The binder covers a mixed surface on the head-tail adaptor protein from Erythrobacteraceae. Strands present proline, methionine, glutamate and arginine side chains, and a loop adds an alanine and an aspartate. The binder is a 113-residue nanobody that meets this surface with its three binding loops, CDR1, CDR2 and CDR3, and part of its framework.

Target sequence: MDGAAARDRKIVFRSNEPTESPTGEMVPDPGEPFATAMASVNYGKASERRQAGADSAEATATARVLSTEKTRAINADHIAELDEATWNVAGNVPWGRRHRDITLVRRA

Starting nanobody: EVQLVESGGGVVQPGGSLRLSCVASRITSSLLRMAWYRQTPGNQRDWLATISHSGTAKYADSVKGRFTVSRDNAKNTVYLQMNSLRPEDTALYYCRDFVRDYWGQGTLVTVSS

A model of the two together, with the target as the first chain:
Amino acid sequence: MDGAAARDRKIVFRSNEPTESPTGEMVPDPGEPFATAMASVNYGKASERRQAGADSAEATATARVLSTEKTRAINADHIAELDEATWNVAGNVPWGRRHRDITLVRRA
Amino acid sequence: EVQLVESGGGVVQPGGSLRLSCVASRITSSLLRMAWYRQTPGNQRDWLATISHSGTAKYADSVKGRFTVSRDNAKNTVYLQMNSLRPEDTALYYCRDFVRDYWGQGTLVTVSS
Repeated sequence: MDGAAARDRKIVFRSNEPTESPTGEMVPDPGEPFATAMASVNYGKASERRQAGADSAEATATARVLSTEKTRAINADHIAELDEATWNVAGNVPWGRRHRDITLVRRA
Repeated sequence: EVQLVESGGGVVQPGGSLRLSCVASRITSSLLRMAWYRQTPGNQRDWLATISHSGTAKYADSVKGRFTVSRDNAKNTVYLQMNSLRPEDTALYYCRDFVRDYWGQGTLVTVSS
């Protein structure tokens, strides 16, 4: 079926348990990769509006990956490395029988 | 887009207990990593506790053993149970969506000496 977008982007998922810095600020502390997948990525409208000069506090993306034991375990405690940027996971829902749609957010 | 509302603040005596709630609305997915902070006049907000989506908690040393953070994802709610309260715990308490960096309006806790 020709309706599926190509999964041509590598995405890597890690745990991210924030830790307190010596000055008392909470900072990210990424763990080891636990899942790597190829994804079809669709960037949200906020990212496109930044290109057009509109301000936005949040960029979004959806990464569609194959459904596996590891990708089904992805949740909002995790981060993703995608396109040389770090994203926070905001959701993980089924898409069809064999895929997951992983929602990603980051500060713009 | 996410809206956070804290409640449960009030006046208590030293040694007393309070349970704060933070209800999130306009959530399109699971409630994400959440945190509790407090602020006294003239100071920056101090981090108190963080709770992950799966329920794993971390605490600042100043409250460890006295405060417990928990969550009910079905209700999009995070709680802060505060025990053995002291006058220095008097502050405006905020919840924060740590991921989206949204803050609630705060709920005032006063511990009378």

Residues are numbered sequentially along each chain, not by an antibody scheme. Nothing here is measured in a lab: both the structures and the effects of substitutions are computed. Each design is made from, and compared with, the best one so far, called the template.

## Leu32Glu/His53Arg

Does Leu32Glu/His53Arg give the binder better affinity than the starting template has? No, predicted affinity is poorer, and the template stays.

In the template, Leu32 of CDR1 rests against target Ala76 and Ala90, while His53 of CDR2 touches Ala76 and has a backbone hydrogen bond to target Asp77. The new design cannot be placed reliably on the target. Charged side chains may suit these alanines poorly, but neither substitution can be blamed alone.

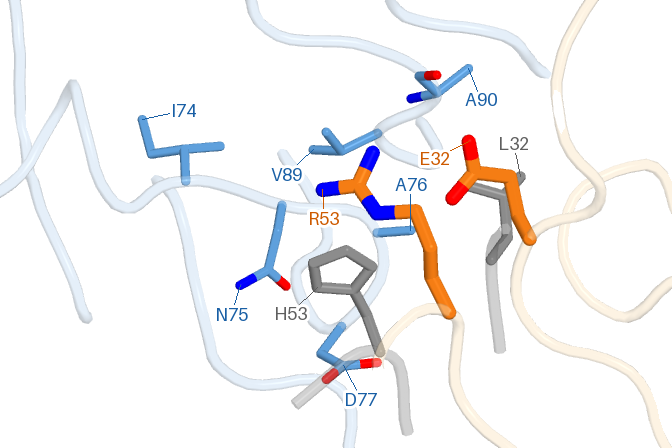
Leu32Glu/His53Arg near target Ala76, Asp77 and Ala90, with old side chains in gray, new ones in orange and target residues in blue. In every panel, a dashed line is a polar contact in that particular model; the text counts only contacts that most of the models share.

## Arg33Trp

Consider Arg33Trp. Does it raise, lower or preserve binding? It roughly preserves predicted binding and is not carried forward.

Arg33 in CDR1 hydrogen-bonds to the backbone of target Asn16 and lies against target Pro18. Tryptophan could plausibly cover a proline too, but the modelled pose is too uncertain to show it.

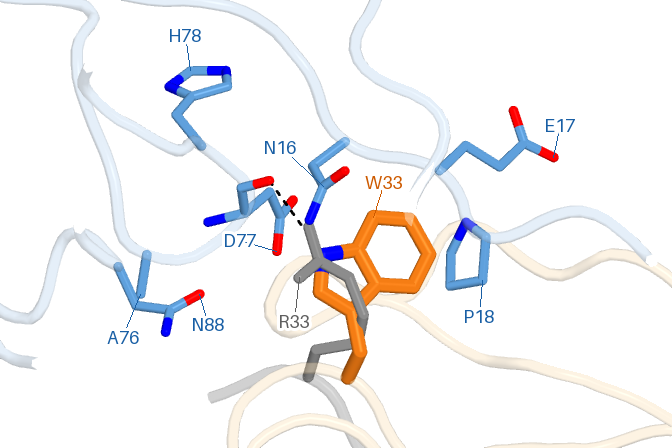
Arg33Trp with target Asn16, Glu17 and Pro18.

## His53Ala

How does His53Ala fare against the target? It is predicted to fare better and becomes the template.

Alanine keeps both the contact with target Ala76 and the backbone hydrogen bond to Asp77, so neither needs the histidine ring. The binder shifts: its Thr28 gains a hydrogen bond to target Glu58, its Arg100 gains a backbone hydrogen bond to target Arg107, and its Trp47 leaves target Glu20. The smaller side chain may let the whole nanobody settle more favorably.

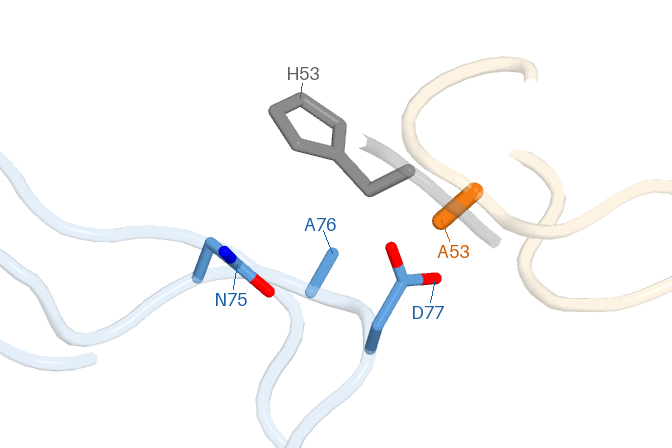
His53Ala beside target Asn75, Ala76 and Asp77.

## Arg33Val/Ala53Leu

If Arg33Val/Ala53Leu is made, does binding suffer? Yes, predicted binding suffers greatly, and the pair is dropped.

In the shifted template, binder Arg33 forms a salt bridge with target Glu17 and touches Pro18, while binder Ala53 sits against target Ala76. No dependable pose emerges for this design. Valine may be too short, or leucine too bulky, but the pair does not separate these possibilities.

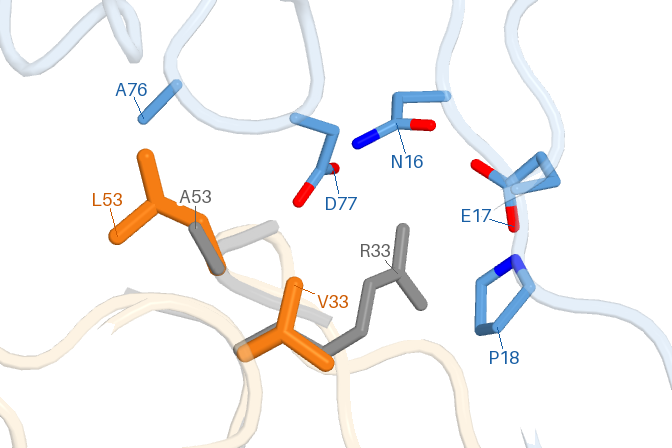
Arg33Val/Ala53Leu laid onto the template's pose, near target Glu17, Pro18, Ala76 and Asp77.

## Arg33Met

Does Arg33Met give better affinity than the template has? Yes, computed affinity is better, and this design is the new template.

Methionine gives up the salt bridge to target Glu17 but touches both Pro18 and Pro28, whose rings probably suit a flexible, nonpolar chain. Elsewhere, binder Val2 meets target Ala57, binder Thr28 adds a backbone hydrogen bond to target Glu58, and framework Tyr37 hydrogen-bonds to target Glu25. In exchange, binder Leu32 and Phe98 lose their packing with target Ala90 and Pro18, respectively, and binder Ser52 loses a hydrogen bond to target Asp77.

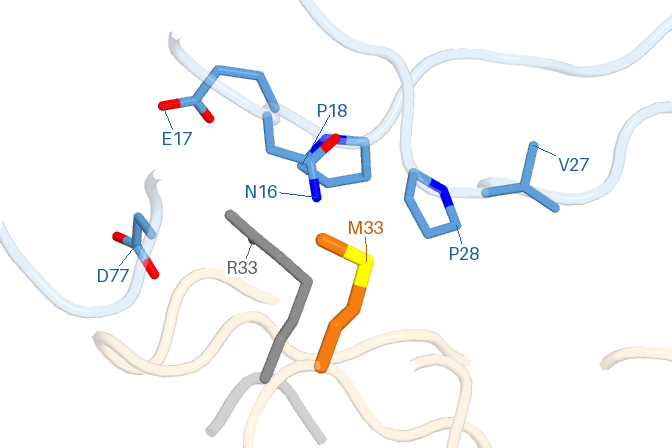
Arg33Met among target Glu17, Pro18 and Pro28.

## Phe98Leu

Consider Phe98Leu. Does it raise, lower or preserve binding? It sharply lowers predicted binding, so phenylalanine stays.

Phe98 in CDR3 lies across target Val27 and Pro28. Leucine reaches only Pro28, and binder Val2 loses target Ala57, although binder Ser52 regains its hydrogen bond to target Asp77. Leucine appears too small to replace the broad ring.

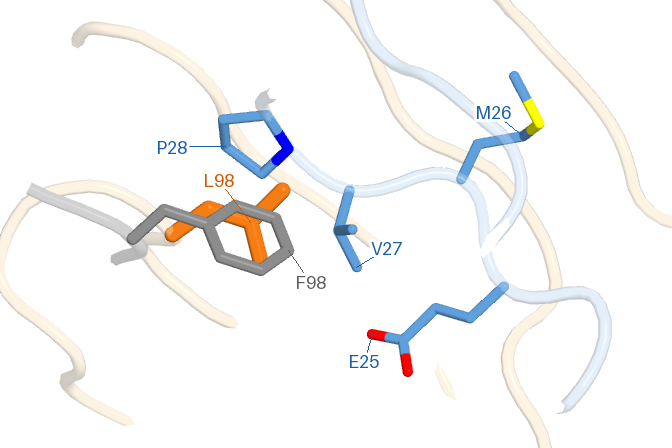
Phe98Leu beside target Val27 and Pro28.

## Phe98Met

How does Phe98Met compare with the template? It fares worse in the prediction and is set aside.

Methionine touches target Val27 and Pro28, as phenylalanine does, though binder Val2 again parts from target Ala57. Reaching the same residues seems insufficient. Together with the leucine result, this suggests that the flat, rigid aromatic ring matters.

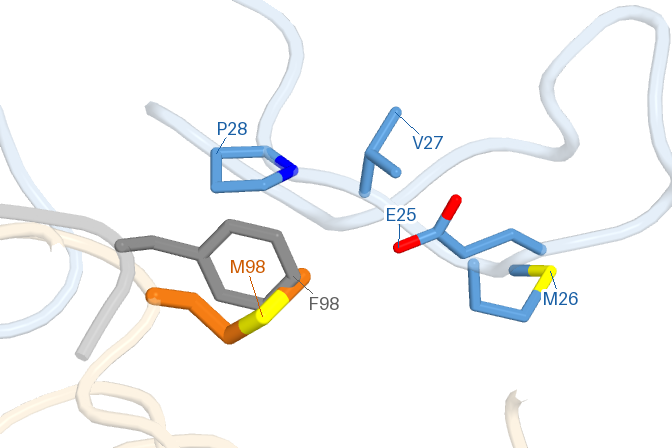
Phe98Met beside target Val27 and Pro28.

## Ser52Thr

If Ser52Thr is made, does binding suffer? No, it is predicted to improve, and Thr52 joins the template.

Ser52 in CDR2 only grazes target Asp77, whereas threonine rests against target Pro18. Threonine keeps the hydroxyl and adds a methyl group, which probably extends the nonpolar cover that binder Met33 already gives this proline.

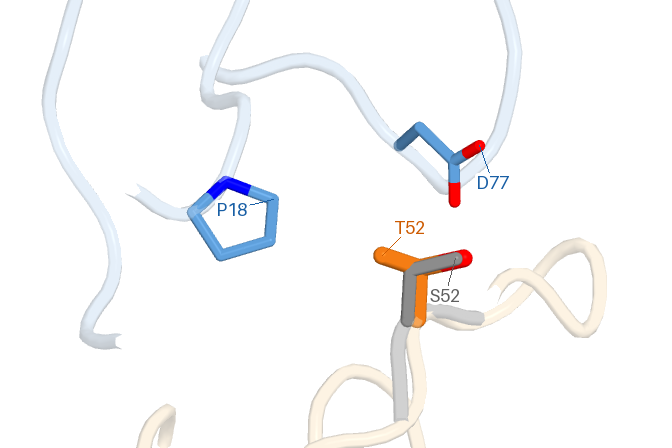
Ser52Thr with target Pro18 and Asp77.

## Thr50Ser

Does Thr50Ser give better affinity than the template has? No, predicted affinity is far poorer, and threonine is retained.

Thr50 in CDR2 both hydrogen-bonds to the backbone of target Met26 and packs against that residue. Serine still has a hydroxyl, yet the design's placement becomes uncertain. The missing methyl may be needed for packing, or to hold the hydroxyl in position.

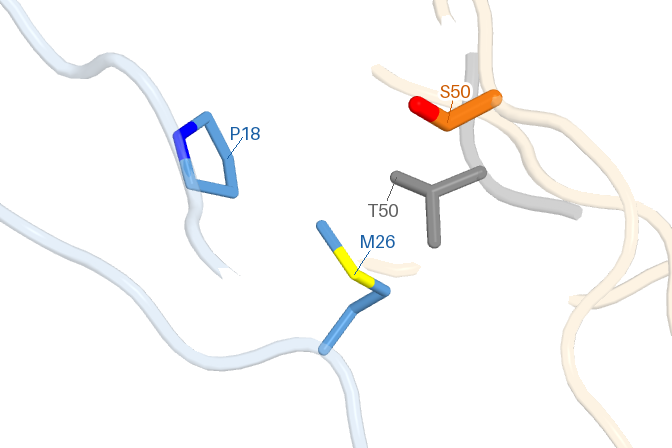
Thr50Ser near target Pro18 and Met26.

## Lys58Tyr/Arg100Phe

Consider Lys58Tyr/Arg100Phe. Does it raise, lower or preserve binding? It raises predicted binding, and both substitutions enter the template.

In CDR2, binder Lys58 touches target Met26, while tyrosine spans Met26 and Pro18. In CDR3, Arg100 has a salt bridge with target Glu58. Phenylalanine instead nestles against target Glu58, Val105, Arg106 and Arg107, with a backbone hydrogen bond to Arg107. Long charged side chains have hydrocarbon stretches on which a ring can rest, so wider packing may outweigh the lost charge pair. Either substitution, or both, could account for the gain.

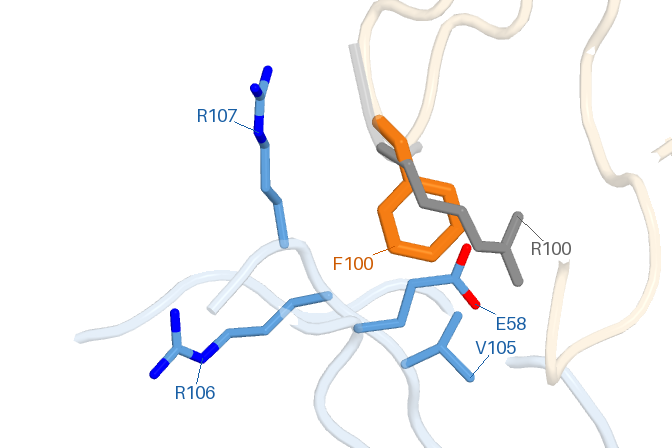
Arg100Phe among target Glu58, Val105, Arg106 and Arg107.

## Arg96Gln

How does Arg96Gln fare against the target? It is predicted to fare worse and is not kept.

Arg96 in CDR3 forms a salt bridge with target Glu25. Glutamine, shorter and neutral, finds no lasting contact with the target, which suggests that this position needs arginine's charge, its reach, or both.

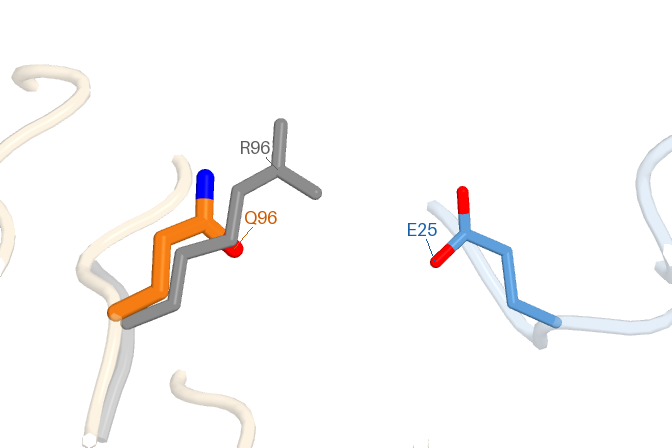
Arg96Gln with target Glu25.

## Ser54Thr

If Ser54Thr is made, does binding suffer? No, it is expected to hold about steady, and the template keeps serine.

Either residue at this CDR2 position hydrogen-bonds to target Asp77 through both backbone and side chain. Threonine also packs against target Asn75 and Asp77, and binder Thr52 gains a hydrogen bond to Asp77. The added contacts bring no clear predicted benefit.

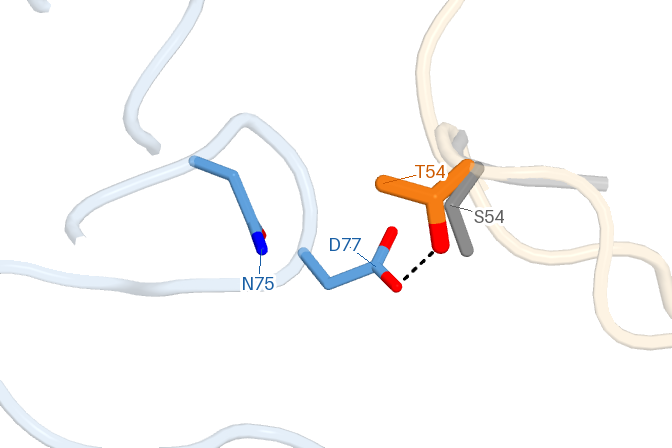
Ser54Thr beside target Asn75 and Asp77.

## Tyr58Phe

Does Tyr58Phe give the binder better affinity? No, computed affinity is about equal, so tyrosine remains.

Phenylalanine covers target Pro18 and Met26 just as tyrosine does. The ring therefore seems to do the work at this position, with little help from the hydroxyl.

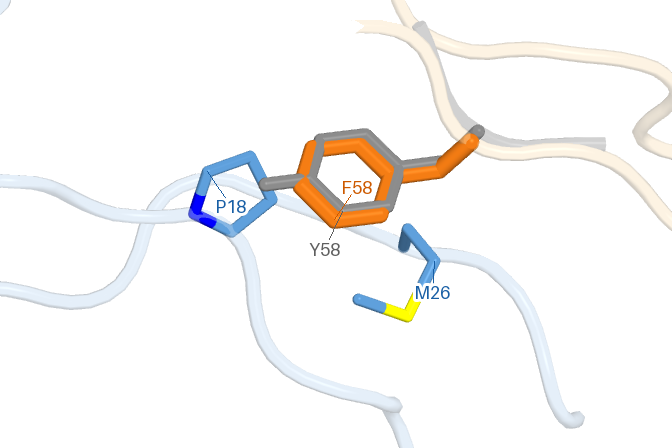
Tyr58Phe with target Pro18 and Met26.

## Val99Gln

Consider Val99Gln. Does it raise, lower or preserve binding? It lowers modelled binding, and valine stays.

Both side chains touch target Asn88 from CDR3, and the glutamine design even adds a backbone hydrogen bond from binder Ser29 to target Glu58. The contacts do not explain the loss. Possibly a flexible, polar chain costs more to confine here than compact valine does.

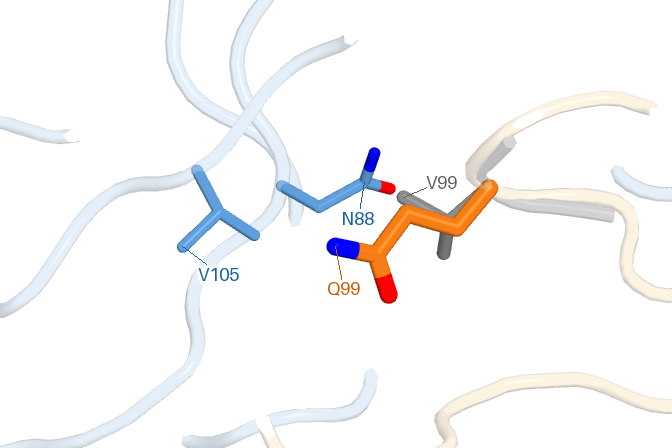
Val99Gln near target Asn88 and Val105.

## Thr52Asp

How does Thr52Asp compare with the template? It fares much worse in the prediction and is discarded.

Binder Thr52 leans on target Pro18, but the aspartate design has no trustworthy pose from which to read contacts. A likely difficulty is that a negative charge, unlike neutral serine or threonine, suits the proline poorly and repels nearby target Asp77.

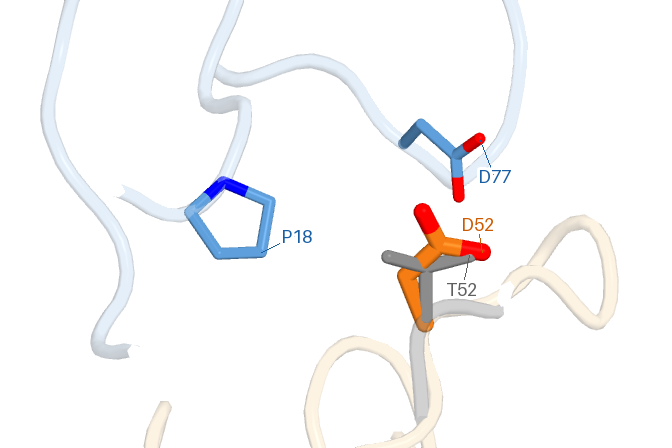
Thr52Asp laid onto the template's pose, with target Pro18 and Asp77.

## Ala53Leu

If Ala53Leu is made by itself, does binding suffer? Yes, predicted binding suffers badly, and alanine stays.

Leucine retains the contact with target Ala76 and the backbone hydrogen bond to Asp77, so the contacts leave the drop unexplained. Since alanine also outperforms histidine, limited room is a reasonable inference. Leucine could thus account for the earlier Arg33Val/Ala53Leu result, leaving valine's effect unknown.

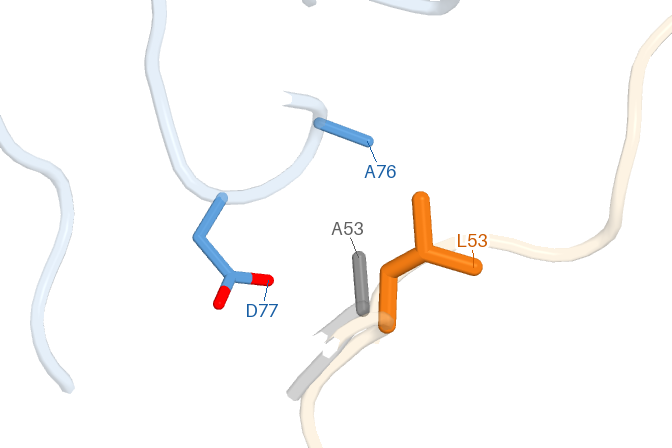
Ala53Leu beside target Ala76 and Asp77.

## Leu32Pro/Tyr58Arg

Does Leu32Pro/Tyr58Arg give better affinity than the template has? No, predicted affinity is far poorer, and neither substitution is kept.

Binder Leu32 only brushes target Ala76, Asn88, Val89, Ala90 and Val105, while proline settles on Asn88. Binder Arg58 trades tyrosine's packing on target Pro18 and Met26 for a salt bridge with Glu17.

The pose shifts. Binder Met33 loses target Pro28, binder Trp47 loses target Glu25, and binder Tyr37 moves its hydrogen bond from Glu25 to the Met26 backbone. Binder Phe98 and Val99 pick up target Pro18 and Ile79, respectively. Proline may distort CDR1, or the lost aromatic ring may be costly, but the two effects cannot be separated.

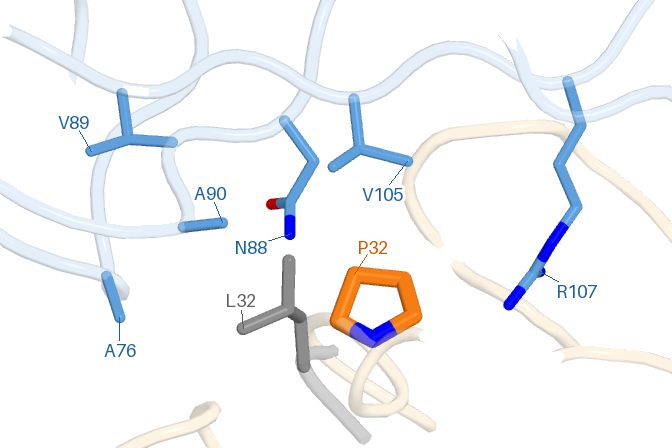
Leu32Pro near target Ala76, Asn88, Ala90 and Val105.

## What does this target want from a binder?

The best design carries Arg33Met/Ser52Thr/His53Ala/Lys58Tyr/Arg100Phe. It is predicted to bind far better than the starting nanobody, and its interface is modelled with confidence.

Its sequence: EVQLVESGGGVVQPGGSLRLSCVASRITSSLLMMAWYRQTPGNQRDWLATITASGTAYYADSVKGRFTVSRDNAKNTVYLQMNSLRPEDTALYYCRDFVFDYWGQGTLVTVSS

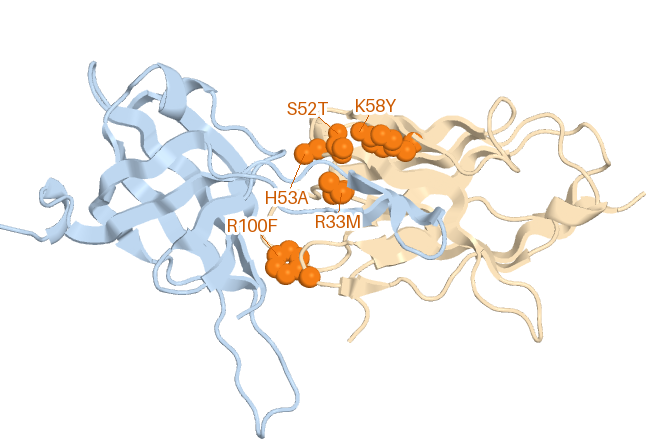
The whole final complex, with the target in pale blue, the binder in pale orange and side chains that differ from the start as orange spheres.

The predictions favor nonpolar cover for target Pro18, Met26, Val27 and Pro28. The binder supplies it with methionine at 33, threonine at 52, an aromatic ring at 58, phenylalanine at 98 and framework Trp47. Polar contacts accompany this patch: binder Thr50 bonds to the backbone of target Met26, and binder Tyr37 and Arg96 hold target Glu25.

At the target's Ala76 and Asp77 loop, they favor a small alanine at binder position 53 and serine or threonine at 54. Elsewhere, binder Thr28 bonds to target Glu58, binder Val99 rests on target Asn88, and binder Phe100, tested only together with Tyr58, covers target Glu58 and Val105 through Arg107.

They disfavor bulk at binder position 53, a negative charge at 52, serine at 50, glutamine at 96 or 99, and loss of the ring at 98.